Side-chain replacements in a nanobody against a STAS domain protein

The starting design was a 120-residue nanobody with no reliably predicted position on its target, a STAS domain-containing protein from Mycobacteriales. All structures and outcomes here came from computational predictions of the interface, not from measurements.

Target sequence: MSRAEFELQTGPEPTPVEVTVTGEVDASNVVDFDRSVRELPGERPMILHLSSVKYLDSAGFAALDRLFADNQIVIVLSPTSFMYRVAELMCMPIHHDVEAARRALRNGAG

Starting nanobody: EVQLVESGGGLVQPGGSLTLSCAASGFTLSVRGTAWYRQAPGKKRELVAGILRDGVTYYDDSVKGRFTISRDNAKNSVYLQMNSLRAEDTAVYYCARAYLDRDGVLKRVWGQGTLVTVSS

A model of the two together, with the target as the first chain:
């Protein structure tokens, strides 16, 4: 069985750093996913955009929760994403208004 | 500011039943959902069941058909009915709620947990 593959694409802004995740995250690659996010250069927390992720299982959601708890990321997820309902069921704190997330990090950092 | 208090845990024999309660207090928030997690000794905390603001429910496959989540908005409480309990259901059960605080920052609150022991 092939392993799931993901990609992290860093946006141009340095503060806050915004990262778009694409592909799939599951138990087969979740350790690599967690490490890759933590190794990205830039100030924390970063904004992680998840709307382009094609698949995320319980291991992937658990990794996101740990990253959030460790102040590594805040999560933005479109209400139209298939993952939005799963995140709500898991009571994962998410932003679905990216401008509110950007303002909160700029104001909170000050 | 938000506080969750679980209750209803205890010792029960295999095949028995328990009802857990999660009562919230201290505020009105933009609540997205409430979920039950459990953590057995030496294991990671895992999602068991959840209920969304609109009433949609989720159950982990290991508990489907045996557990039922429900909500009483008037009492600001969420319940987990656990039937046909098995030894592997032994864990500390936590409720969790995601909300927006007064500054618009996403937060999650956990209860302190209630122990369920299923033992023959």
């Amino acid at each position: 069985m092939s392993r799931a593959e993901f990609e992290l694409q860093t946006g141009p802004e340095p503060t806050p750093v915004e990262v778009t995740v694409t592909g799939e995250v599951d138990a087969s690659n979740v350790v690599d996913f967690d490490r890759s996010v933590r190794e990205l250069p830039g100030e924390r927390p970063m904004i992680l955009h998840l709307s382009s992720v094609k698949y995320l299982d319980s291991a992937g959601f658990a990794a996101l929760d740990r990253l959030f708890a460790d102040n590594q990321i805040v999560i933005v997820l479109s209400p139209t994403s298939f993952m939005y309902r799963v995140a709500e069921l898991m009571c994962m704190p998410i932003h679905h208004d990216v401008e509110a997330a950007r303002r909160a990090l700029r104001n909170g950092a000050g | 500011e938000v506080q969750l208090v679980e209750s209803g845990g205890g010792l029960v024999q295999p095949g028995g039943s328990l009802t857990l309660s999660c009562a919230a207090s201290g505020f009105t928030l933009s609540v997205r959902g409430t979920a039950w997690y459990r953590q057995a000794p030496g294991k990671k905390r895992e999602l068991v069941a959840g209920i969304l603001r609109d009433g949609v429910t989720y159950y982990d496959d290991s508990v489907k058909g045996r557990f039922t989540i429900s909500r009483d908005n008037a009492k600001n409480s969420v319940y987990l009915q656990m039937n046909s309990l098995r030894a592997e259901d032994t864990a500390v059960y936590y409720c969790a709620r995601a909300y927006l605080d007064r500054d618009g920052v996403l937060k999650r609150v956990w209860g302190q947990g209630t122990l369920v022991t299923v033992s023959s």

Residues were numbered sequentially along each chain, not by an antibody scheme. Each design was built from and compared with the best so far, called the template. Replacements were always in the nanobody, whose binding loops are CDR1, CDR2 and CDR3.

On a quick pass, serine in place of Thr34 in CDR1, with isoleucine in place of Ala96 in CDR3, seemed to hurt predicted binding. One side chain lost a methyl group and the other grew, but neither this design nor the template sat definitely enough for contacts to explain the result.

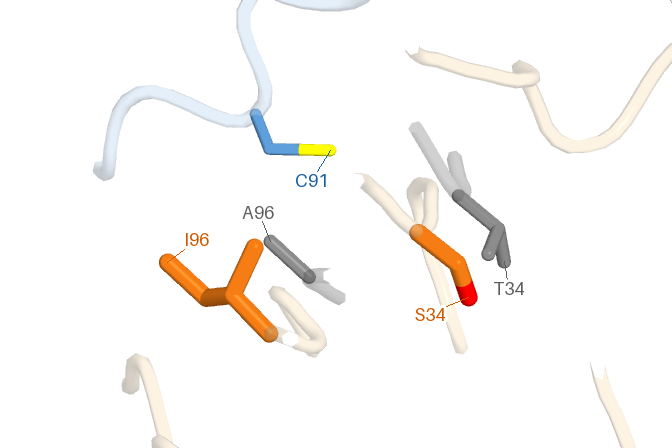
Isoleucine for Ala96 and serine for Thr34 near target Cys91, with old side chains gray, new ones orange and target residues blue. Here and below, any dashes link polar atoms that lie close in one sampled model; the discussion ignores those that don't recur across predictions.

Alanine in place of Arg32 in CDR1 and tryptophan in place of Leu52 in CDR2 were evaluated together, and the prediction was unfavorable. The pair removed a positive charge and added a bulky ring, leaving the placement unresolved.

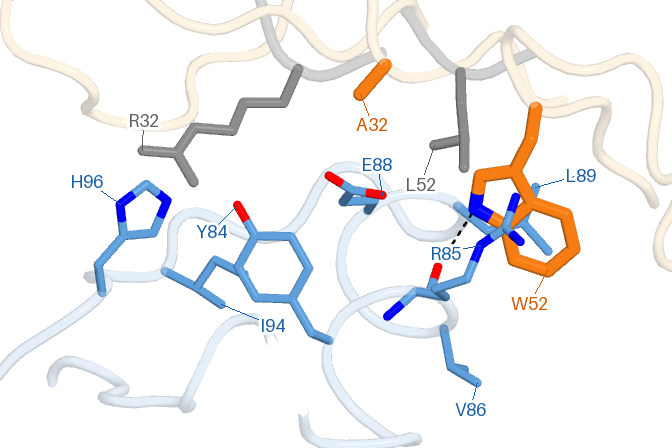
Tryptophan for Leu52 and alanine for Arg32, with target residues including Arg85, Glu88 and Leu89.

With histidine in place of Gly33 in CDR1 and methionine in place of Ala96, the template was expected to remain the better binder. Enlarging two small residues may have caused crowding, though no dependable contacts showed this.

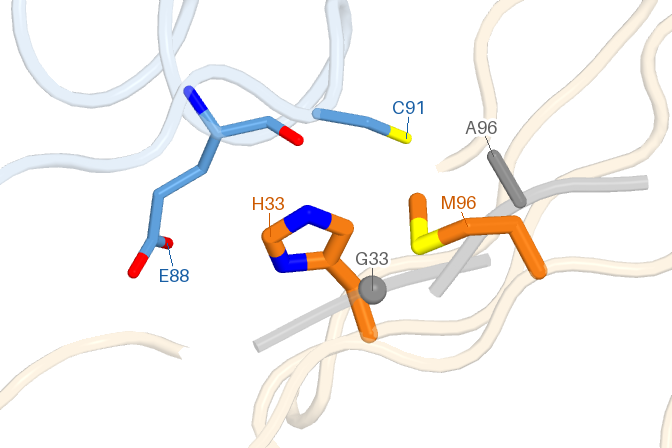
Histidine for Gly33 and methionine for Ala96, with target Glu88 and Cys91.

Following the introduction of serine in place of Leu106 and methionine in place of Arg108, predicted binding was reduced. CDR3 gave up a hydrophobic side chain at one position and a charge at the other, and the complex remained uncertain.

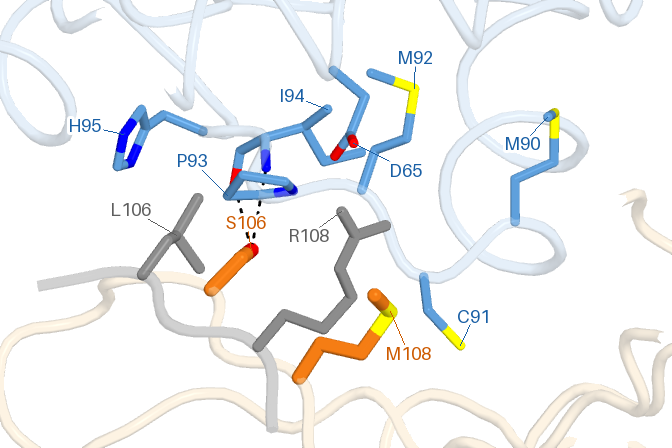
Methionine for Arg108 and serine for Leu106, with target Asp65 and Met90 through His95.

Tyrosine in place of Gly33, on its own, seemed to hurt modelled binding. Glycine allows backbone shapes and tight spaces that tyrosine does not, a possible reason that the unsettled structures could not confirm.

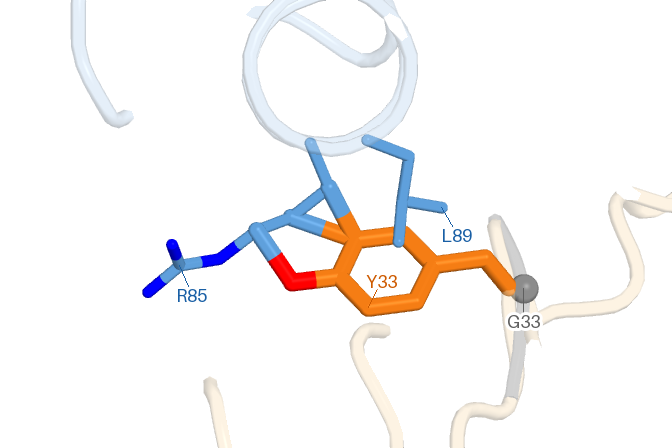
Tyrosine for Gly33, with target Arg85 and Leu89 and the old binder laid onto the new pose.

Phenylalanine in place of Asp54 in CDR2 and valine in place of Arg108 were assessed together, and the computed call was unfavorable. Trading these charged side chains for hydrophobic ones still gave no clear docking arrangement.

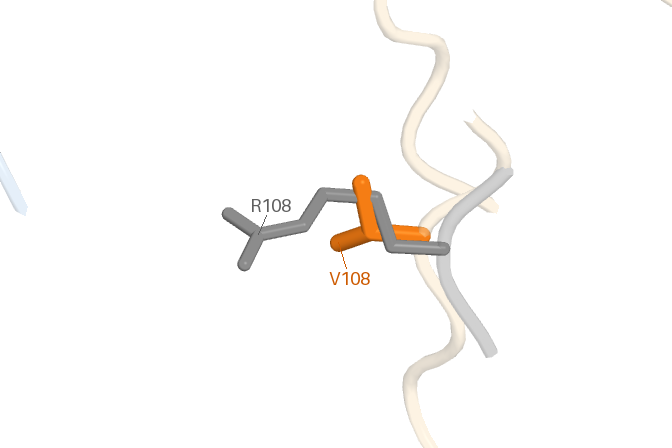
Valine for Arg108, with the old binder laid onto the new pose and no target residue close enough to draw.

Against a design with isoleucine in place of Gly33 and lysine in place of Leu106, the template was predicted to bind better. Without trustworthy contacts, neither the branched side chain nor the added charge could be blamed. The starting design remained the template.

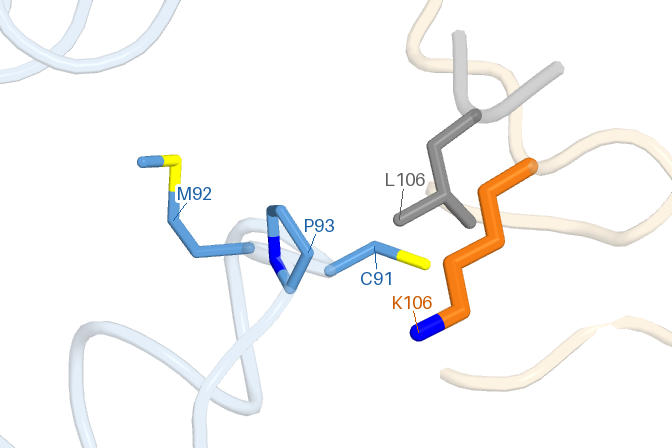
Lysine for Leu106, with target Cys91, Met92 and Pro93 and the old binder laid onto the new pose.

With glutamate in place of Tyr58 in CDR2, predicted binding was enhanced. The nanobody now took a definite position, with Glu58 resting against target Leu89. Glutamate's methylene groups can lie against a leucine, but so can a tyrosine ring, so this contact did not explain the gain. This design became the template.

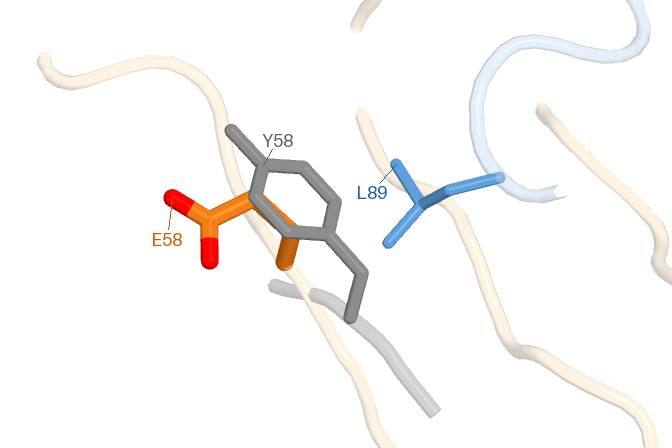
Glutamate for Tyr58, with target Leu89.

At a glance, glycine in place of Arg108 seemed to hurt predicted binding severely. The arginine had formed a salt bridge with target Asp65 and lain against target Cys91 and Pro93. Glycine could supply neither the charge nor the reach, which probably explained why the nanobody lost its defined position.

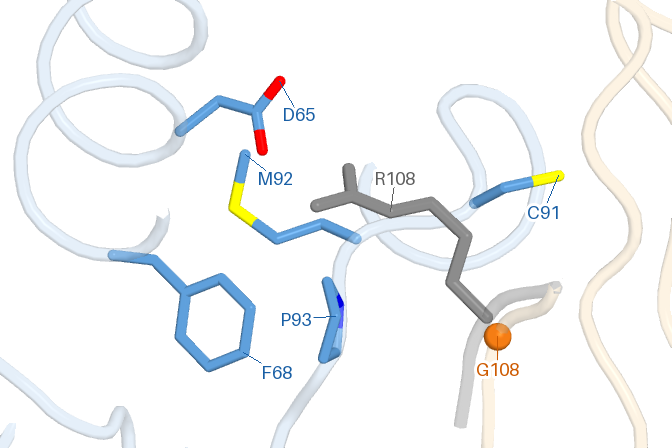
Glycine for Arg108, laid onto the earlier pose, with target residues including Asp65, Cys91 and Pro93.

Phenylalanine in place of Leu52 and asparagine in place of Gly104 in CDR3 were evaluated, and the prediction was strongly unfavorable. Leu52 had nestled against target Arg85, Glu88 and Leu89, while Gly104 had shared a backbone-to-backbone hydrogen bond with target His96. The new design could not be placed reliably. The ring may have fitted poorly, or the loop may have needed glycine's flexibility.

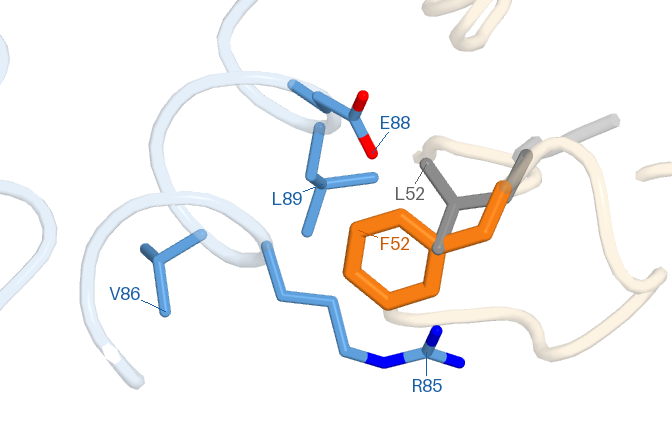
Phenylalanine for Leu52, with target Arg85, Val86, Glu88 and Leu89.

With asparagine in place of Gly33 and lysine in place of Arg108, the template was expected to be much the better binder. Gly33 had only grazed target Glu88 and Cys91, and the new complex was ill defined. Lysine kept the charge but may have paired less well with target Asp65 than arginine had. Equally, asparagine may have lacked room.

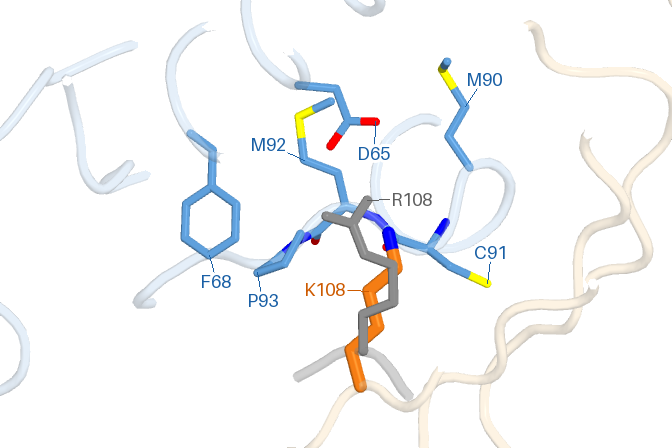
Lysine for Arg108, laid onto the earlier pose, with target residues including Asp65, Cys91 and Pro93.

After glutamate went in place of Gly33 and asparagine in place of Asp54, computed binding was sharply reduced. Asp54 had made a salt bridge with target Arg85, which neutral asparagine could not reproduce, and the new glutamate may have been repelled by target Glu88. Either could have cost the nanobody its settled position.

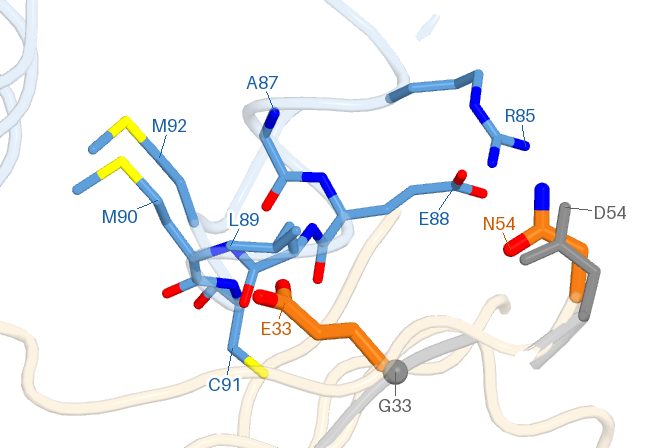
Glutamate for Gly33 and asparagine for Asp54, laid onto the earlier pose, with target residues including Arg85, Glu88 and Cys91.

On a quick pass, isoleucine in place of Asp103 and asparagine in place of Val105, both in CDR3, seemed to help predicted binding greatly. Asp103 had merely brushed target Ala100, whereas the backbone of Ile103 hydrogen-bonded to target His96. Asn105 kept valine's contact with target His95 and added hydrogen bonds to the backbone and side chain of target His96.

Nearby, nanobody Arg108 gained a hydrogen bond to the backbone of target Cys91. Nanobody Gly104 lost its bond to the backbone of target His96, though it still hydrogen-bonded to that residue. The richer polar network probably accounted for the gain, but neither replacement could be credited alone. Both joined Glu58 in the new template.

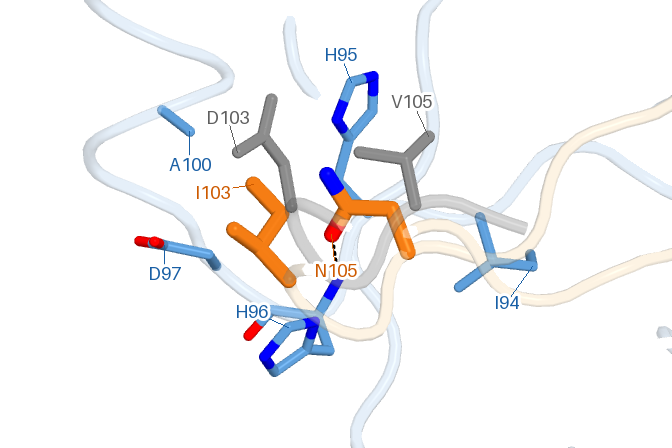
Asparagine for Val105 and isoleucine for Asp103, with target residues including His95, His96 and Ala100.

Serine in place of Thr34 was evaluated alone, and the computed call was neutral. Both residues made only glancing contact with target Leu89 and Cys91, so threonine's methyl group apparently mattered little. The template kept threonine.

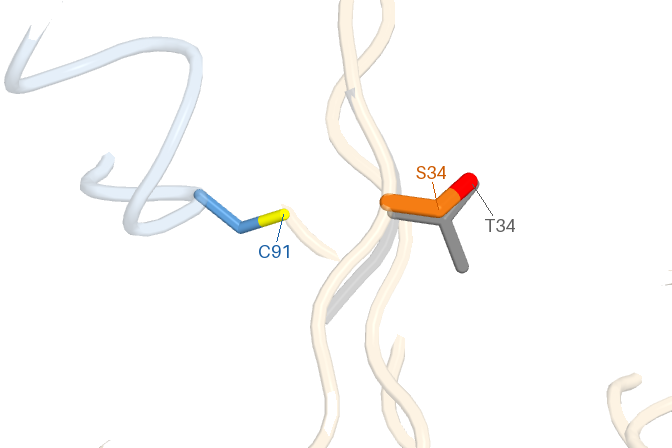
Serine for Thr34, with target Cys91.

Against methionine in place of Asn105, the template was predicted to be the far better binder. Methionine still leaned on target His95 but lost the hydrogen bonds to target His96. Nanobody Arg108 also lost its bond to the backbone of target Cys91, and new contact between nanobody Leu100 and target His96 did not compensate. Since valine and methionine had both offered only packing, asparagine's advantage likely lay in its amide.

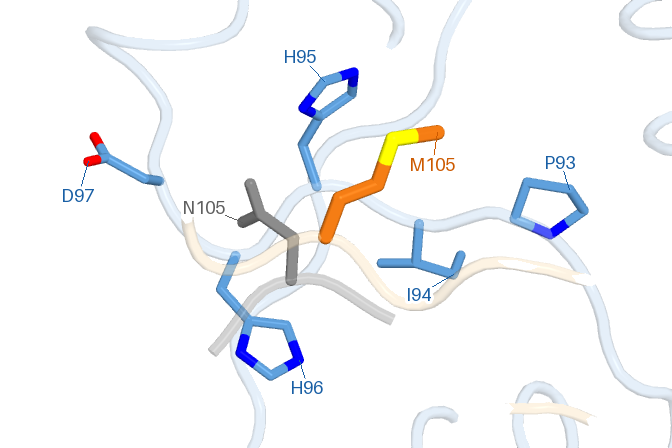
Methionine for Asn105, with target Pro93 through Asp97.

With isoleucine in place of Thr57 in CDR2, modelled binding was essentially unaltered. Threonine had just skimmed target Leu89 and isoleucine made no consistent contact, suggesting a peripheral position. The replacement was not carried forward.

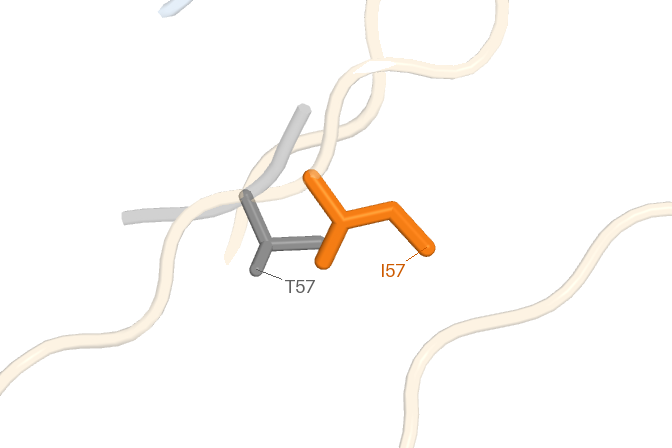
Isoleucine for Thr57, with no target residue close enough to draw.

Glycine in place of Leu106 seemed to hurt predicted binding badly. Leucine had pressed against target Glu88 and Ile94, and its backbone had hydrogen-bonded to that of Ile94. Glycine could in principle make the same bond, yet the nanobody no longer docked convincingly, suggesting that the side chain had helped hold this stretch in place.

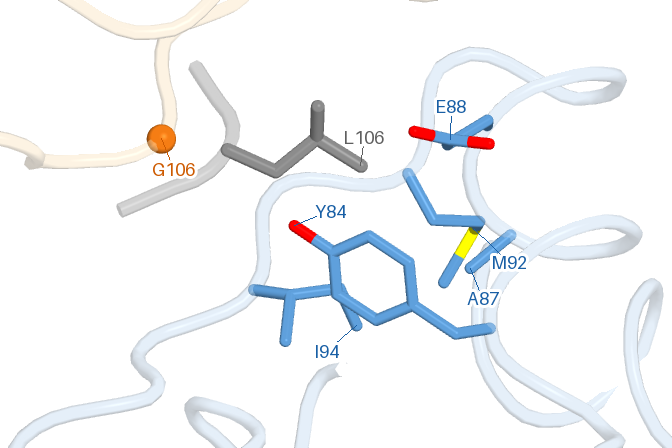
Glycine for Leu106, laid onto the earlier pose, with target residues including Glu88, Met92 and Ile94.

The best design overall carried glutamate in place of Tyr58, isoleucine in place of Asp103 and asparagine in place of Val105. It was predicted to bind far better than the start, with moderate confidence in its interface.

Final nanobody: EVQLVESGGGLVQPGGSLTLSCAASGFTLSVRGTAWYRQAPGKKRELVAGILRDGVTEYDDSVKGRFTISRDNAKNSVYLQMNSLRAEDTAVYYCARAYLDRIGNLKRVWGQGTLVTVSS

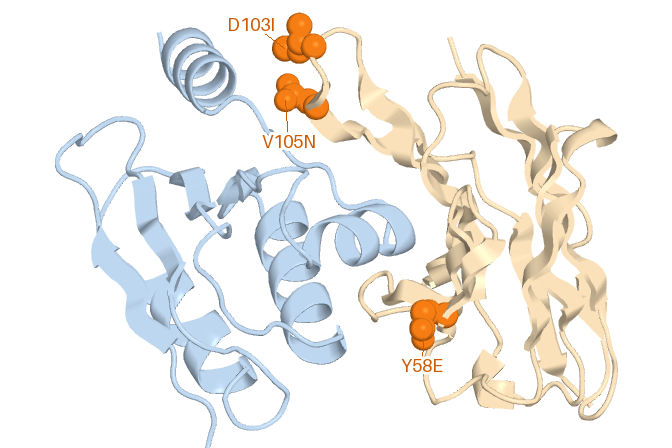
The final complex, with the target pale blue, the nanobody pale orange and side chains that differ from the start as orange spheres.

The predictions favored a CDR3 lying along the target loop from Cys91 to His96. Single replacements supported a hydrogen-bonding amide at nanobody position 105 for target His96, a hydrophobic leucine at 106 against target Ile94, and a long, positive arginine at 108 reaching target Asp65. Glutamate was preferred to tyrosine at 58 for unclear reasons, while isoleucine at 103 was never tested alone.

The modelled interface also paired nanobody Arg32 with target Glu88 and nanobody Asp54 with target Arg85, with nanobody Leu52 against the same helix. Framework residues Tyr37 and Leu47 met target Met90, framework Lys44 met target Arg66, and the nanobody's small Ala96 and Ala98 fitted against target Cys91, though none of these roles was isolated.

The predictions argued against glycine at nanobody positions 106 or 108 and methionine at 105. They also favored keeping Gly33, since every design that enlarged it fared worse, although only tyrosine was tried alone. Serine at 34 and isoleucine at 57 were tolerated, with no predicted gain.